A binder for this site on pantothenate synthetase from Bacteroidota must cover a chemically mixed surface. Leucines and alanines on neighbouring helices offer a nonpolar patch, while glutamates, arginines and a lysine lie around it. The problem is to exclude water from the first kind of side chain without leaving the second buried and unpaired. The structures and binding effects described here come from computation, so they are plausible estimates with no measurement behind them.

The target sequence is: MEVFQTSAALKKYLFQQRCSGKIIGFVPTMGALHEGHLSLLEAAQRTTDCTVCSIFVNPTQFNNSTDLAKYPRTLEADRALLEAAGCDVLFCPDEQEIYPDQGLLRLDFGPLEQRMEGAYRPGHFHGVGLVVAKLLHKVSPDKAFFGQKDLQQFRIVAQLVRDLSFDVQLEMVPIQREAHGLAMSSRNRRLTPEQRHEAGQLYATLQRAAARVFELPLPQLHRMVEEQLSASPSIRLEYFEVVDAHTLEPVQDVHQAEALALCLAAYVGEVRLIDNVLMEEK

The starting design, a 66-residue minibinder, is: RLPRKDLIEFIEEIDELREEFEEFLEEFEENGGNDPDYKKELEEEEKEFEEEMDEIAERVREKKRR

Structure prediction before any mutation:
Amino acid sequence: MEVFQTSAALKKYLFQQRCSGKIIGFVPTMGALHEGHLSLLEAAQRTTDCTVCSIFVNPTQFNNSTDLAKYPRTLEADRALLEAAGCDVLFCPDEQEIYPDQGLLRLDFGPLEQRMEGAYRPGHFHGVGLVVAKLLHKVSPDKAFFGQKDLQQFRIVAQLVRDLSFDVQLEMVPIQREAHGLAMSSRNRRLTPEQRHEAGQLYATLQRAAARVFELPLPQLHRMVEEQLSASPSIRLEYFEVVDAHTLEPVQDVHQAEALALCLAAYVGEVRLIDNVLMEEK
Amino acid sequence: RLPRKDLIEFIEEIDELREEFEEFLEEFEENGGNDPDYKKELEEEEKEFEEEMDEIAERVREKKRR
């Protein structure tokens, strides 16, 4: 596995790969690899010739400088995992490589960043959009891979790619799930065994809502979701939304939407979890 | 390449150590993180955490070679 800490060295290597006719796949990460990252890498390996993973802990996504300063102690373990998984290239820049100064440019995704996760994490998607734009310029991939679990992030990046005319194909990788349906996440380790079992109700409730979304009025669907999740003592629903799968705008008439997303966020104990199901009206 | 199952086992081990270290940090801040004795204890725990991560990385590389 080739490892680069500077953009100049990375670009020189990837230029040679492109000149040899290789298709470049990109998996951006903040490190602390989990099974979902392995699924992204595997998807890149199936459809591209040179797989690039980045590990960069984006400081604009942290609200505590102490957490940022102590975070990256897993880099050597993550590097060993990526090499063992067959990743071709690792890009692990420092903060100065990505943010040499504060810059003047601001990215505003309008309503797309103000809904769901954006309502609870102000400024988060501006930071995501900025770092992804920088990484896309440095890697210049043919394909970039993102998980379905962070659907709003995917749509923010899709809007960025469209609005700034990036020459990249975005690929959404399906959510990886535990046997009982809980979406895989490093946060799942913070759950007690009982809470982890109860957290399976998040996906079960989304599946039931998806089965009924064309049959029930939306207010009744929302009540059904709320009632089902409130039966689990550790679960507190934060939001449930029926949205257009591409714009994430709330849907008024489910029969008029080309594609739907049913999205939720909930606390299981003290752990905040998100999940979604995607549906297409045939 | 290592099988996905073996990679997941290492990931679970890494996450467990990270969680233990994060719990230490929370207790450290609650119990007066500016005390010189606590600062020395923090440095020792950081070093131990790094050594454990390096050991896992080496075990991953060894398993790949087999």
């Amino acid at each position: 596995m080739e490892v680069f800490q500077t953009s100049a060295a990375l670009k020189k290597y990837l230029f040679q790969q492109r000149c040899s006719g290789k298709i470049i796949g990109f998996v951006p990460t903040m490190g602390a690899l989990h099974e979902g990252h392995l699924s992204l890498l595997e998807a890149a390996q199936r459809t591209t010739d040179c797989t690039v993973c980045s590990i960069f802990v984006n400081p604009t996504q942290f609200n505590n400088s102490t957490d940022l300063a102590k975070y990256p102690r897993t880099l050597e373990a993550d590097r060993a995992l990526l090499e063992a998984a067959g990743c071709d290239v690792l890009f692990c820049p420092d903060e100065q490589e990505i943010y040499p100064d504060q810059g003047l440019l601001r990215l505003d995704f309008g309503p797309l960043e103000q809904r769901m996760e954006g309502a609870y994490r102000p400024g988060h998607f501006h930071g995501v959009g900025l770092v992804v734009a920088k990484l896309l310029h440095k890697v210049s991939p043919d394909k970039a891979f993102f998980g379905q679990k962070d659907l709003q992030q995917f749509r923010i990046v899709a809007q960025l790619v469209r609005d700034l005319s990036f020459d990249v194909q975005l690929e959404m990788v399906p959510i990886q799930r535990e046997a009982h349906g809980l979406a895989m996440s490093s946060r799942n380790r913070r759950l007690t065994p009982e809470q982890r079992h109860e957290a399976g109700q998040l996906y079960a409730t989304l599946q039931r809502a998806a089965a009924r979304v064309f049959e029930l009025p939306l207010p009744q669907l929302h009540r059904m979701v709320e009632e089902q999740l409130s039966a689990s003592p550790s679960i507190r629903l934060e939001y449930f939304e029926v949205v257009d799968a591409h714009t994430l705008e709330p849907v008024q008439d489910v029969h008029q939407a080309e594609a739907l997303a049913l999205c939720l966020a909930a606390y299981v104990g003290e752990v905040r979890l998100i999940d979604n199901v995607l549906m297409e009206e045939k | 390449r290592l099988p996905r199952k073996d990679l997941i086992e290492f990931i679970e081990e890494i996450d467990e150590l990270r969680e233990e270290f994060e719990e230490f940090l929370e207790e450290f801040e609650e119990n007066g993180g500016n005390d010189p004795d606590y600062k020395k204890e923090l440095e020792e725990e950081e070093k131990e955490f790094e050594e454990e991560m390096d050991e896992i990385a080496e075990r991953v590389r060894e398993k790949k070679r087999r």

The binder presents two helices. On the first, Leu7, Ile11 and Ile14 together cover target His34, Leu38, Thr74, Ala77, Leu81, Ala84 and Ala85, while Arg4 forms salt bridges with target Glu35 and Glu42. On the second, Val60 rests against target Ala80 and Leu81, and Arg61 pairs with target Glu76. Each mutant is made from the running best and compared with it, and all changes are in the binder.

## Mutant 1: position 49

Changing phenylalanine 49 to glutamate lowers predicted affinity. The phenylalanine, on the second helix, only grazes target Arg73 and Thr74, and the glutamate makes no lasting contact, despite the nearby arginine. So light a contact explains little, though the ring may also support the binder's own fold. The starting design remains the running best.

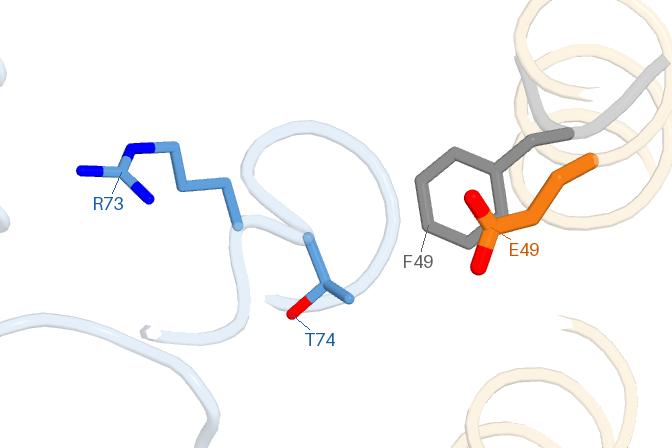
Phenylalanine 49 to glutamate beside target Arg73 and Thr74, with the old side chain gray, the new one orange and target residues blue. In every panel, a dashed line is a polar contact in that particular model; the discussion ignores those that don't recur across predictions.

## Mutant 2: positions 7, 15, 16 and 19

With leucine 7 to asparagine, aspartate 15 to serine, glutamate 16 to lysine and glutamate 19 to aspartate, predicted affinity falls steeply. Leu7 sits against target Leu38, Ala84 and Ala85, which Asn7 merely brushes. Ser15 and Lys16 meet target Arg189 much as their predecessors do, and Asp19 gains a salt bridge to it. Placing a polar amide on the nonpolar patch is the likeliest cause, but the four changes cannot be separated. None is kept.

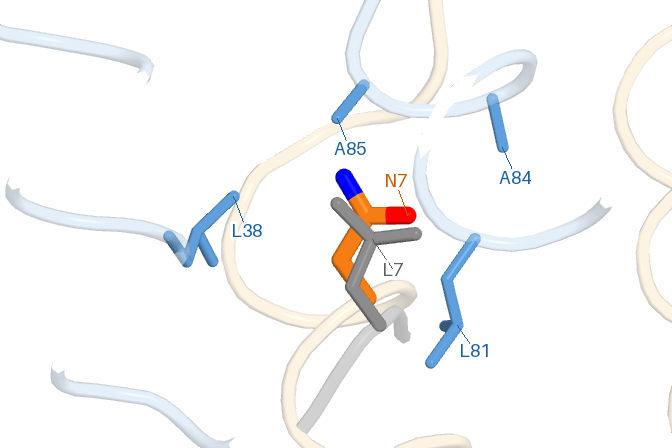
Leucine 7 to asparagine, with target Leu38, Leu81, Ala84 and Ala85.

## Mutant 3: positions 18 and 60

The mutant combining arginine 18 to lysine with valine 60 to asparagine ranks far worse. Lys18 preserves both the positive charge and the contact with target Thr74. Asn60, however, gives up the valine's hold on target Ala80 and Leu81, and binder Arg61 also leaves Ala80. The loss of nonpolar cover at position 60 is the more probable cause, although it is not tested alone. Both changes are discarded.

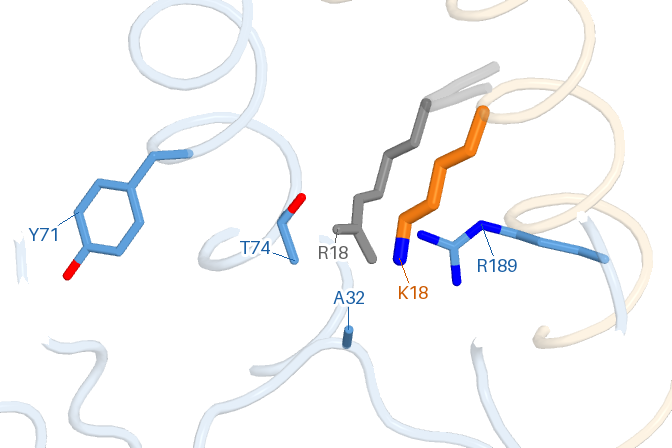
Arginine 18 to lysine, with target Ala32, Tyr71, Thr74 and Arg189.

## Mutant 4: position 12

Glutamate 12 to alanine leaves predicted affinity about the same. The glutamate only skims target Arg189, and the alanine has no regular partner. Salt bridges appear elsewhere, from binder Glu22 to target Arg189 and binder Glu29 to target Lys70, without a net benefit. Glu12 seems dispensable, but the change is not adopted.

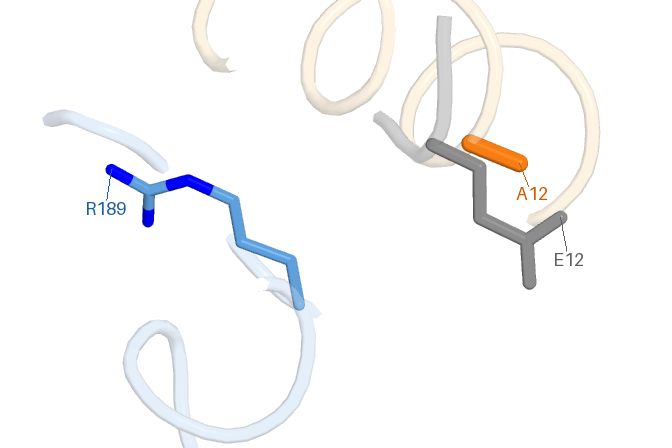
Glutamate 12 to alanine near target Arg189.

## Mutant 5: position 7

Changing leucine 7 to alanine gives what is expected to be a weaker binder. The methyl group scarcely reaches target Leu38 and Leu81, the leucine's contacts with Ala84 and Ala85 disappear, and binder Ile11 slips off Leu81. New contacts with target Lys70 and Arg73 do not compensate. Together with the asparagine in mutant 2, this suggests that position 7 needs bulk as well as nonpolar character. Leucine stays.

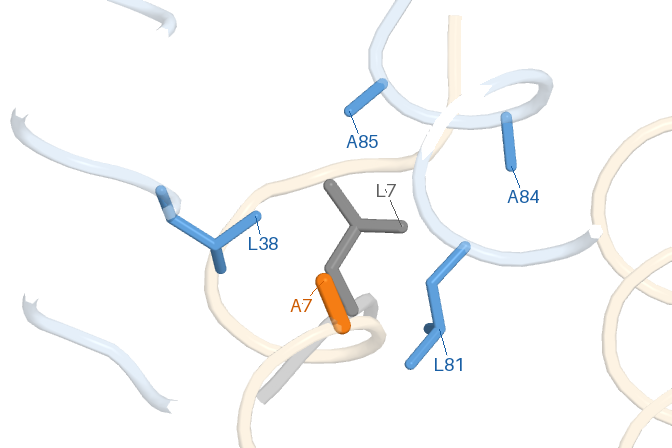
Leucine 7 to alanine, with target Leu38, Leu81, Ala84 and Ala85.

## Mutant 6: position 11

Predicted affinity rises on changing isoleucine 11 to methionine. The methionine retains the contacts with target His34, Leu38 and Leu81 and extends to Leu33. Its longer, unbranched chain plausibly fits further into this recess, enough to outweigh the loss of a hydrogen bond from binder Arg4 to the backbone of target Glu35. This mutant becomes the running best.

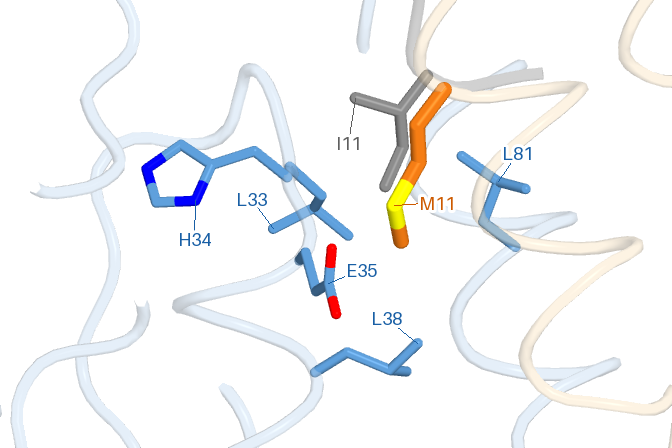
Isoleucine 11 to methionine among target Leu33, His34, Glu35, Leu38 and Leu81.

## Mutant 7: positions 22 and 26

Glutamate 22 to glutamine and glutamate 26 to methionine together make no appreciable difference to the ranking. Gln22 loses the salt bridge with target Arg189 and lightly touches Lys70, while position 26 stays clear of the target. Binder Asp15 now pairs with Arg189, which suggests that acidic residues along this helix can substitute for one another. Neither change is carried forward.

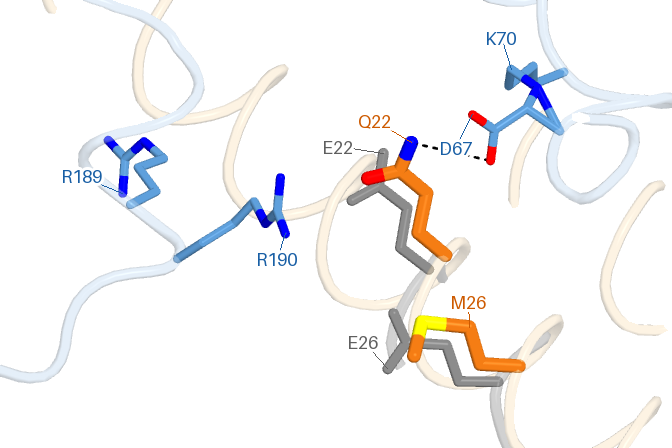
Glutamate 22 to glutamine and glutamate 26 to methionine, with target Asp67, Lys70, Arg189 and Arg190.

## Mutant 8: position 19

Predicted affinity holds steady with glutamate 19 to leucine. The leucine lies against target Arg189, which the glutamate hardly reaches. Added contact with a flexible, charged side chain apparently earns little, and the running best is unchanged.

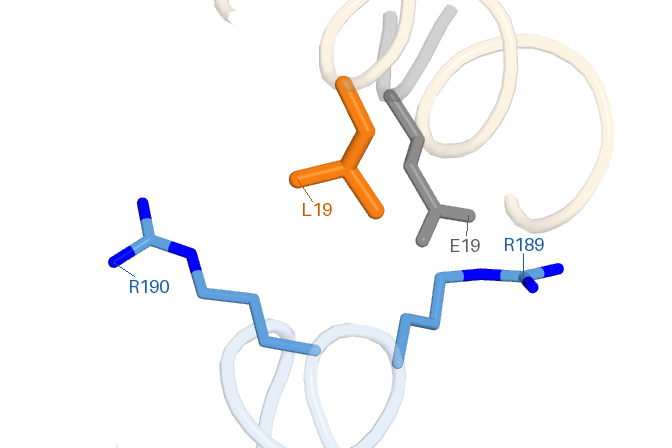
Glutamate 19 to leucine beside target Arg189 and Arg190.

## Mutant 9: positions 49 and 60

A mutant carrying phenylalanine 49 to histidine and valine 60 to isoleucine ranks about level. Phe49 contacts target Thr74 in the running best, whereas His49 only brushes Arg73. Ile60 covers target Ala80 and Leu81 as the valine does. Both changes may be neutral, or a loss at one position may cancel a gain at the other. The pair is not retained.

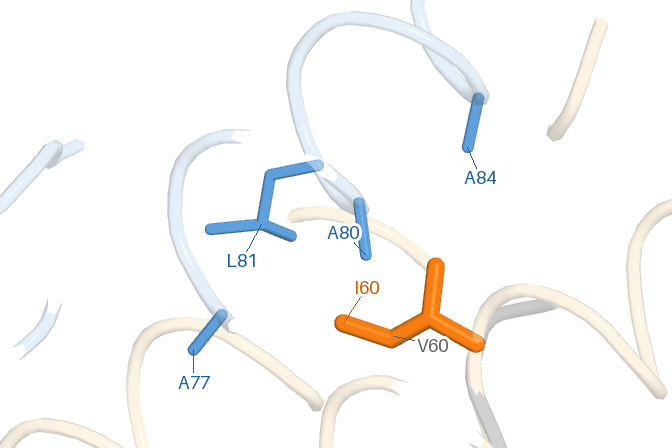
Valine 60 to isoleucine, with target Ala77, Ala80, Leu81 and Ala84.

## Mutant 10: positions 60 and 64

When valine 60 to isoleucine is paired with lysine 64 to asparagine, predicted affinity is higher. The partners are the same as before, with Ile60 on target Ala80 and Leu81 and Asn64 on Ala84, so the contacts do not explain the gain. The extra carbon of isoleucine may fill the space more snugly, or the shorter, neutral asparagine may suit the edge of the patch. Neither is tested alone, and both enter the running best.

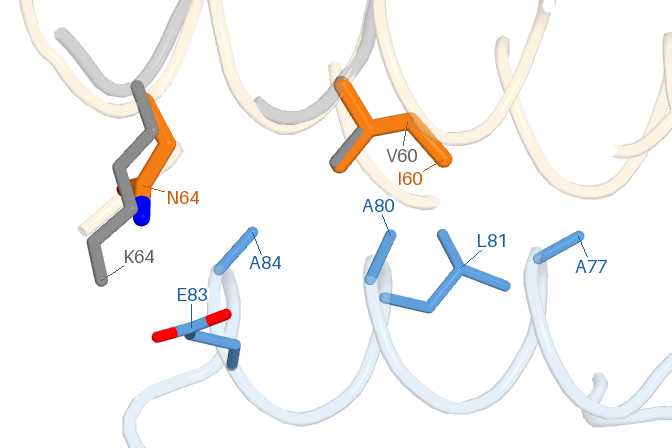
Valine 60 to isoleucine and lysine 64 to asparagine, with target Ala77, Ala80, Leu81, Glu83 and Ala84.

## Mutant 11: positions 18, 21, 29 and 53

Arginine 18 to valine, phenylalanine 21 to tyrosine, glutamate 29 to tyrosine and methionine 53 to isoleucine yield a mutant that ranks better. Val18 keeps the arginine's contact with target Pro72 and exchanges Ala32 for Arg189. Removing a positive charge here may ease repulsion, and binder Glu22 now forms a salt bridge with Arg189. Ile53 adds target Ala77 to the existing contact with Thr74, extending the nonpolar cover. Tyr29 lies against target Lys70 in place of a salt bridge, and position 21 has no persistent target contact either before or after. The credit belongs to the group, and all four are carried forward.

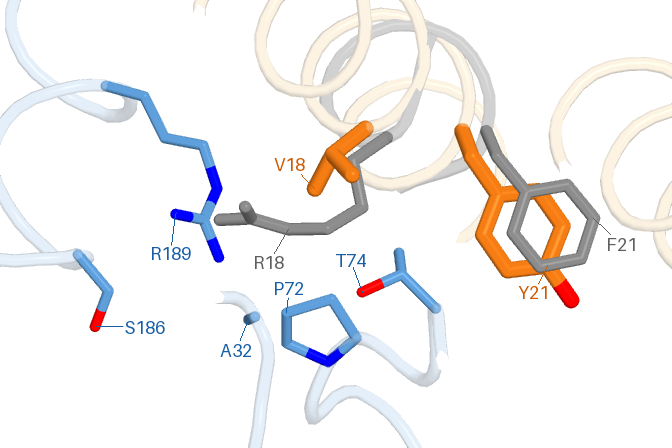
Arginine 18 to valine and phenylalanine 21 to tyrosine, with target Ala32, Pro72, Thr74, Ser186 and Arg189.

## Mutant 12: position 43

The ranking is essentially unmoved by glutamate 43 to aspartate. This second-helix position is away from the interface, and the change conserves its charge. Elsewhere, binder Asp15 gains a salt bridge with target Arg189 and Met11 loses contact with target Leu38, with no evident net effect. The glutamate is kept.

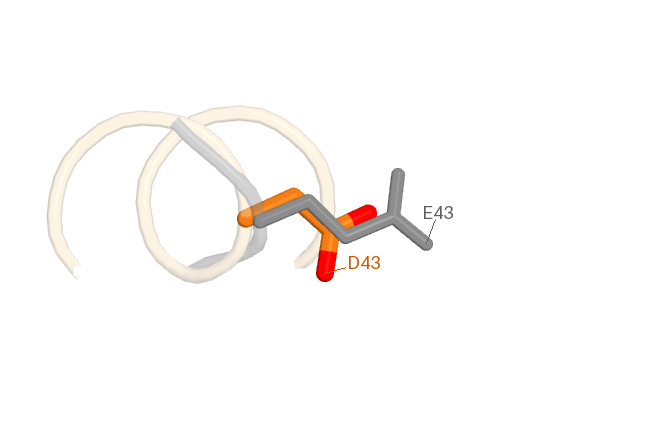
Glutamate 43 to aspartate, with no target residue close enough to be drawn.

## Mutant 13: positions 2 and 11

Predicted affinity falls with leucine 2 to alanine and methionine 11 to phenylalanine. In the opening loop, Ala2 keeps the contact and backbone hydrogen bond with target Ala84. Phe11 touches all of the methionine's partners and adds target Glu35, but binder Leu7 loses target Ala84 and Arg1 trades target Gly86 for a hydrogen bond to Gln45. The rigid ring may be displacing this end of the binder, though the smaller residue at position 2 could also contribute. Both changes are dropped.

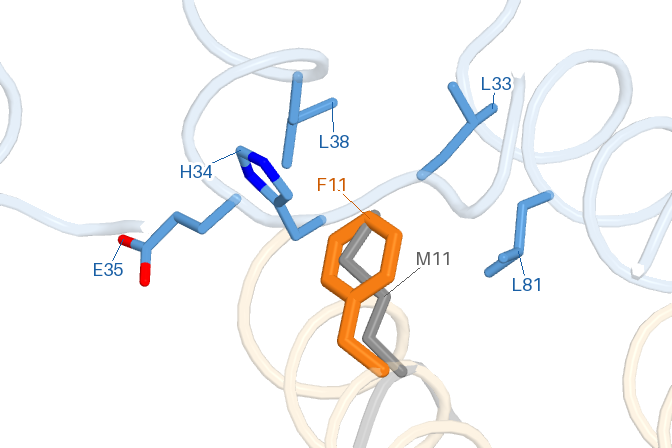
Methionine 11 to phenylalanine among target Leu33, His34, Glu35, Leu38 and Leu81.

## Mutant 14: position 15

With aspartate 15 changed to alanine, predicted affinity is much as before. Either side chain makes only glancing contact with target Arg189, and binder Val18 loses touch with that arginine at no apparent cost. Acidity at position 15 thus seems unnecessary, and the running best stands.

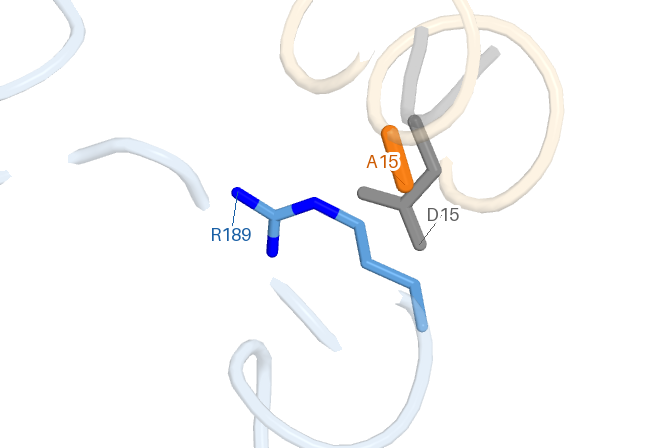
Aspartate 15 to alanine near target Arg189.

## The final design

The best design overall is mutant 11, which inherits the changes of mutants 6 and 10 and ranks far better than the start, with a confidently predicted interface.

Its sequence is: RLPRKDLIEFMEEIDELVEEYEEFLEEFYENGGNDPDYKKELEEEEKEFEEEIDEIAERIREKNRR

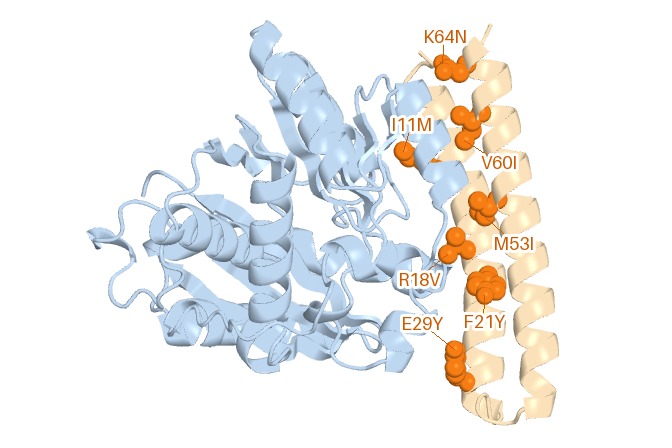
The whole final complex, with the target pale blue, the binder pale orange and side chains that differ from the start as orange spheres.

The predictions favor close nonpolar cover of the target surface around Leu38, Ala80, Leu81 and Ala84. On the binder, this means a side chain as substantial as leucine at position 7, a flexible methionine reaching target Leu33 from position 11, and a branched aliphatic residue at position 60. Ile14 and Ile53 continue the cover over target Thr74 and Ala77. Val18, Tyr21, Tyr29, Ile53, Ile60 and Asn64 are supported only in combination. The salt bridges of binder Arg4 and Arg61 and the backbone hydrogen bond of Leu2 persist, although their worth is untested.

The predictions argue against alanine at position 7 and glutamate at 49 and, less certainly, against asparagine at 7 or 60 and phenylalanine at 11. Binder positions 12, 15, 19 and 22, near target Arg189, tolerate loss of their charge, so the modelled interface appears to depend more on the fit of its nonpolar centre than on any one charge pair at that edge.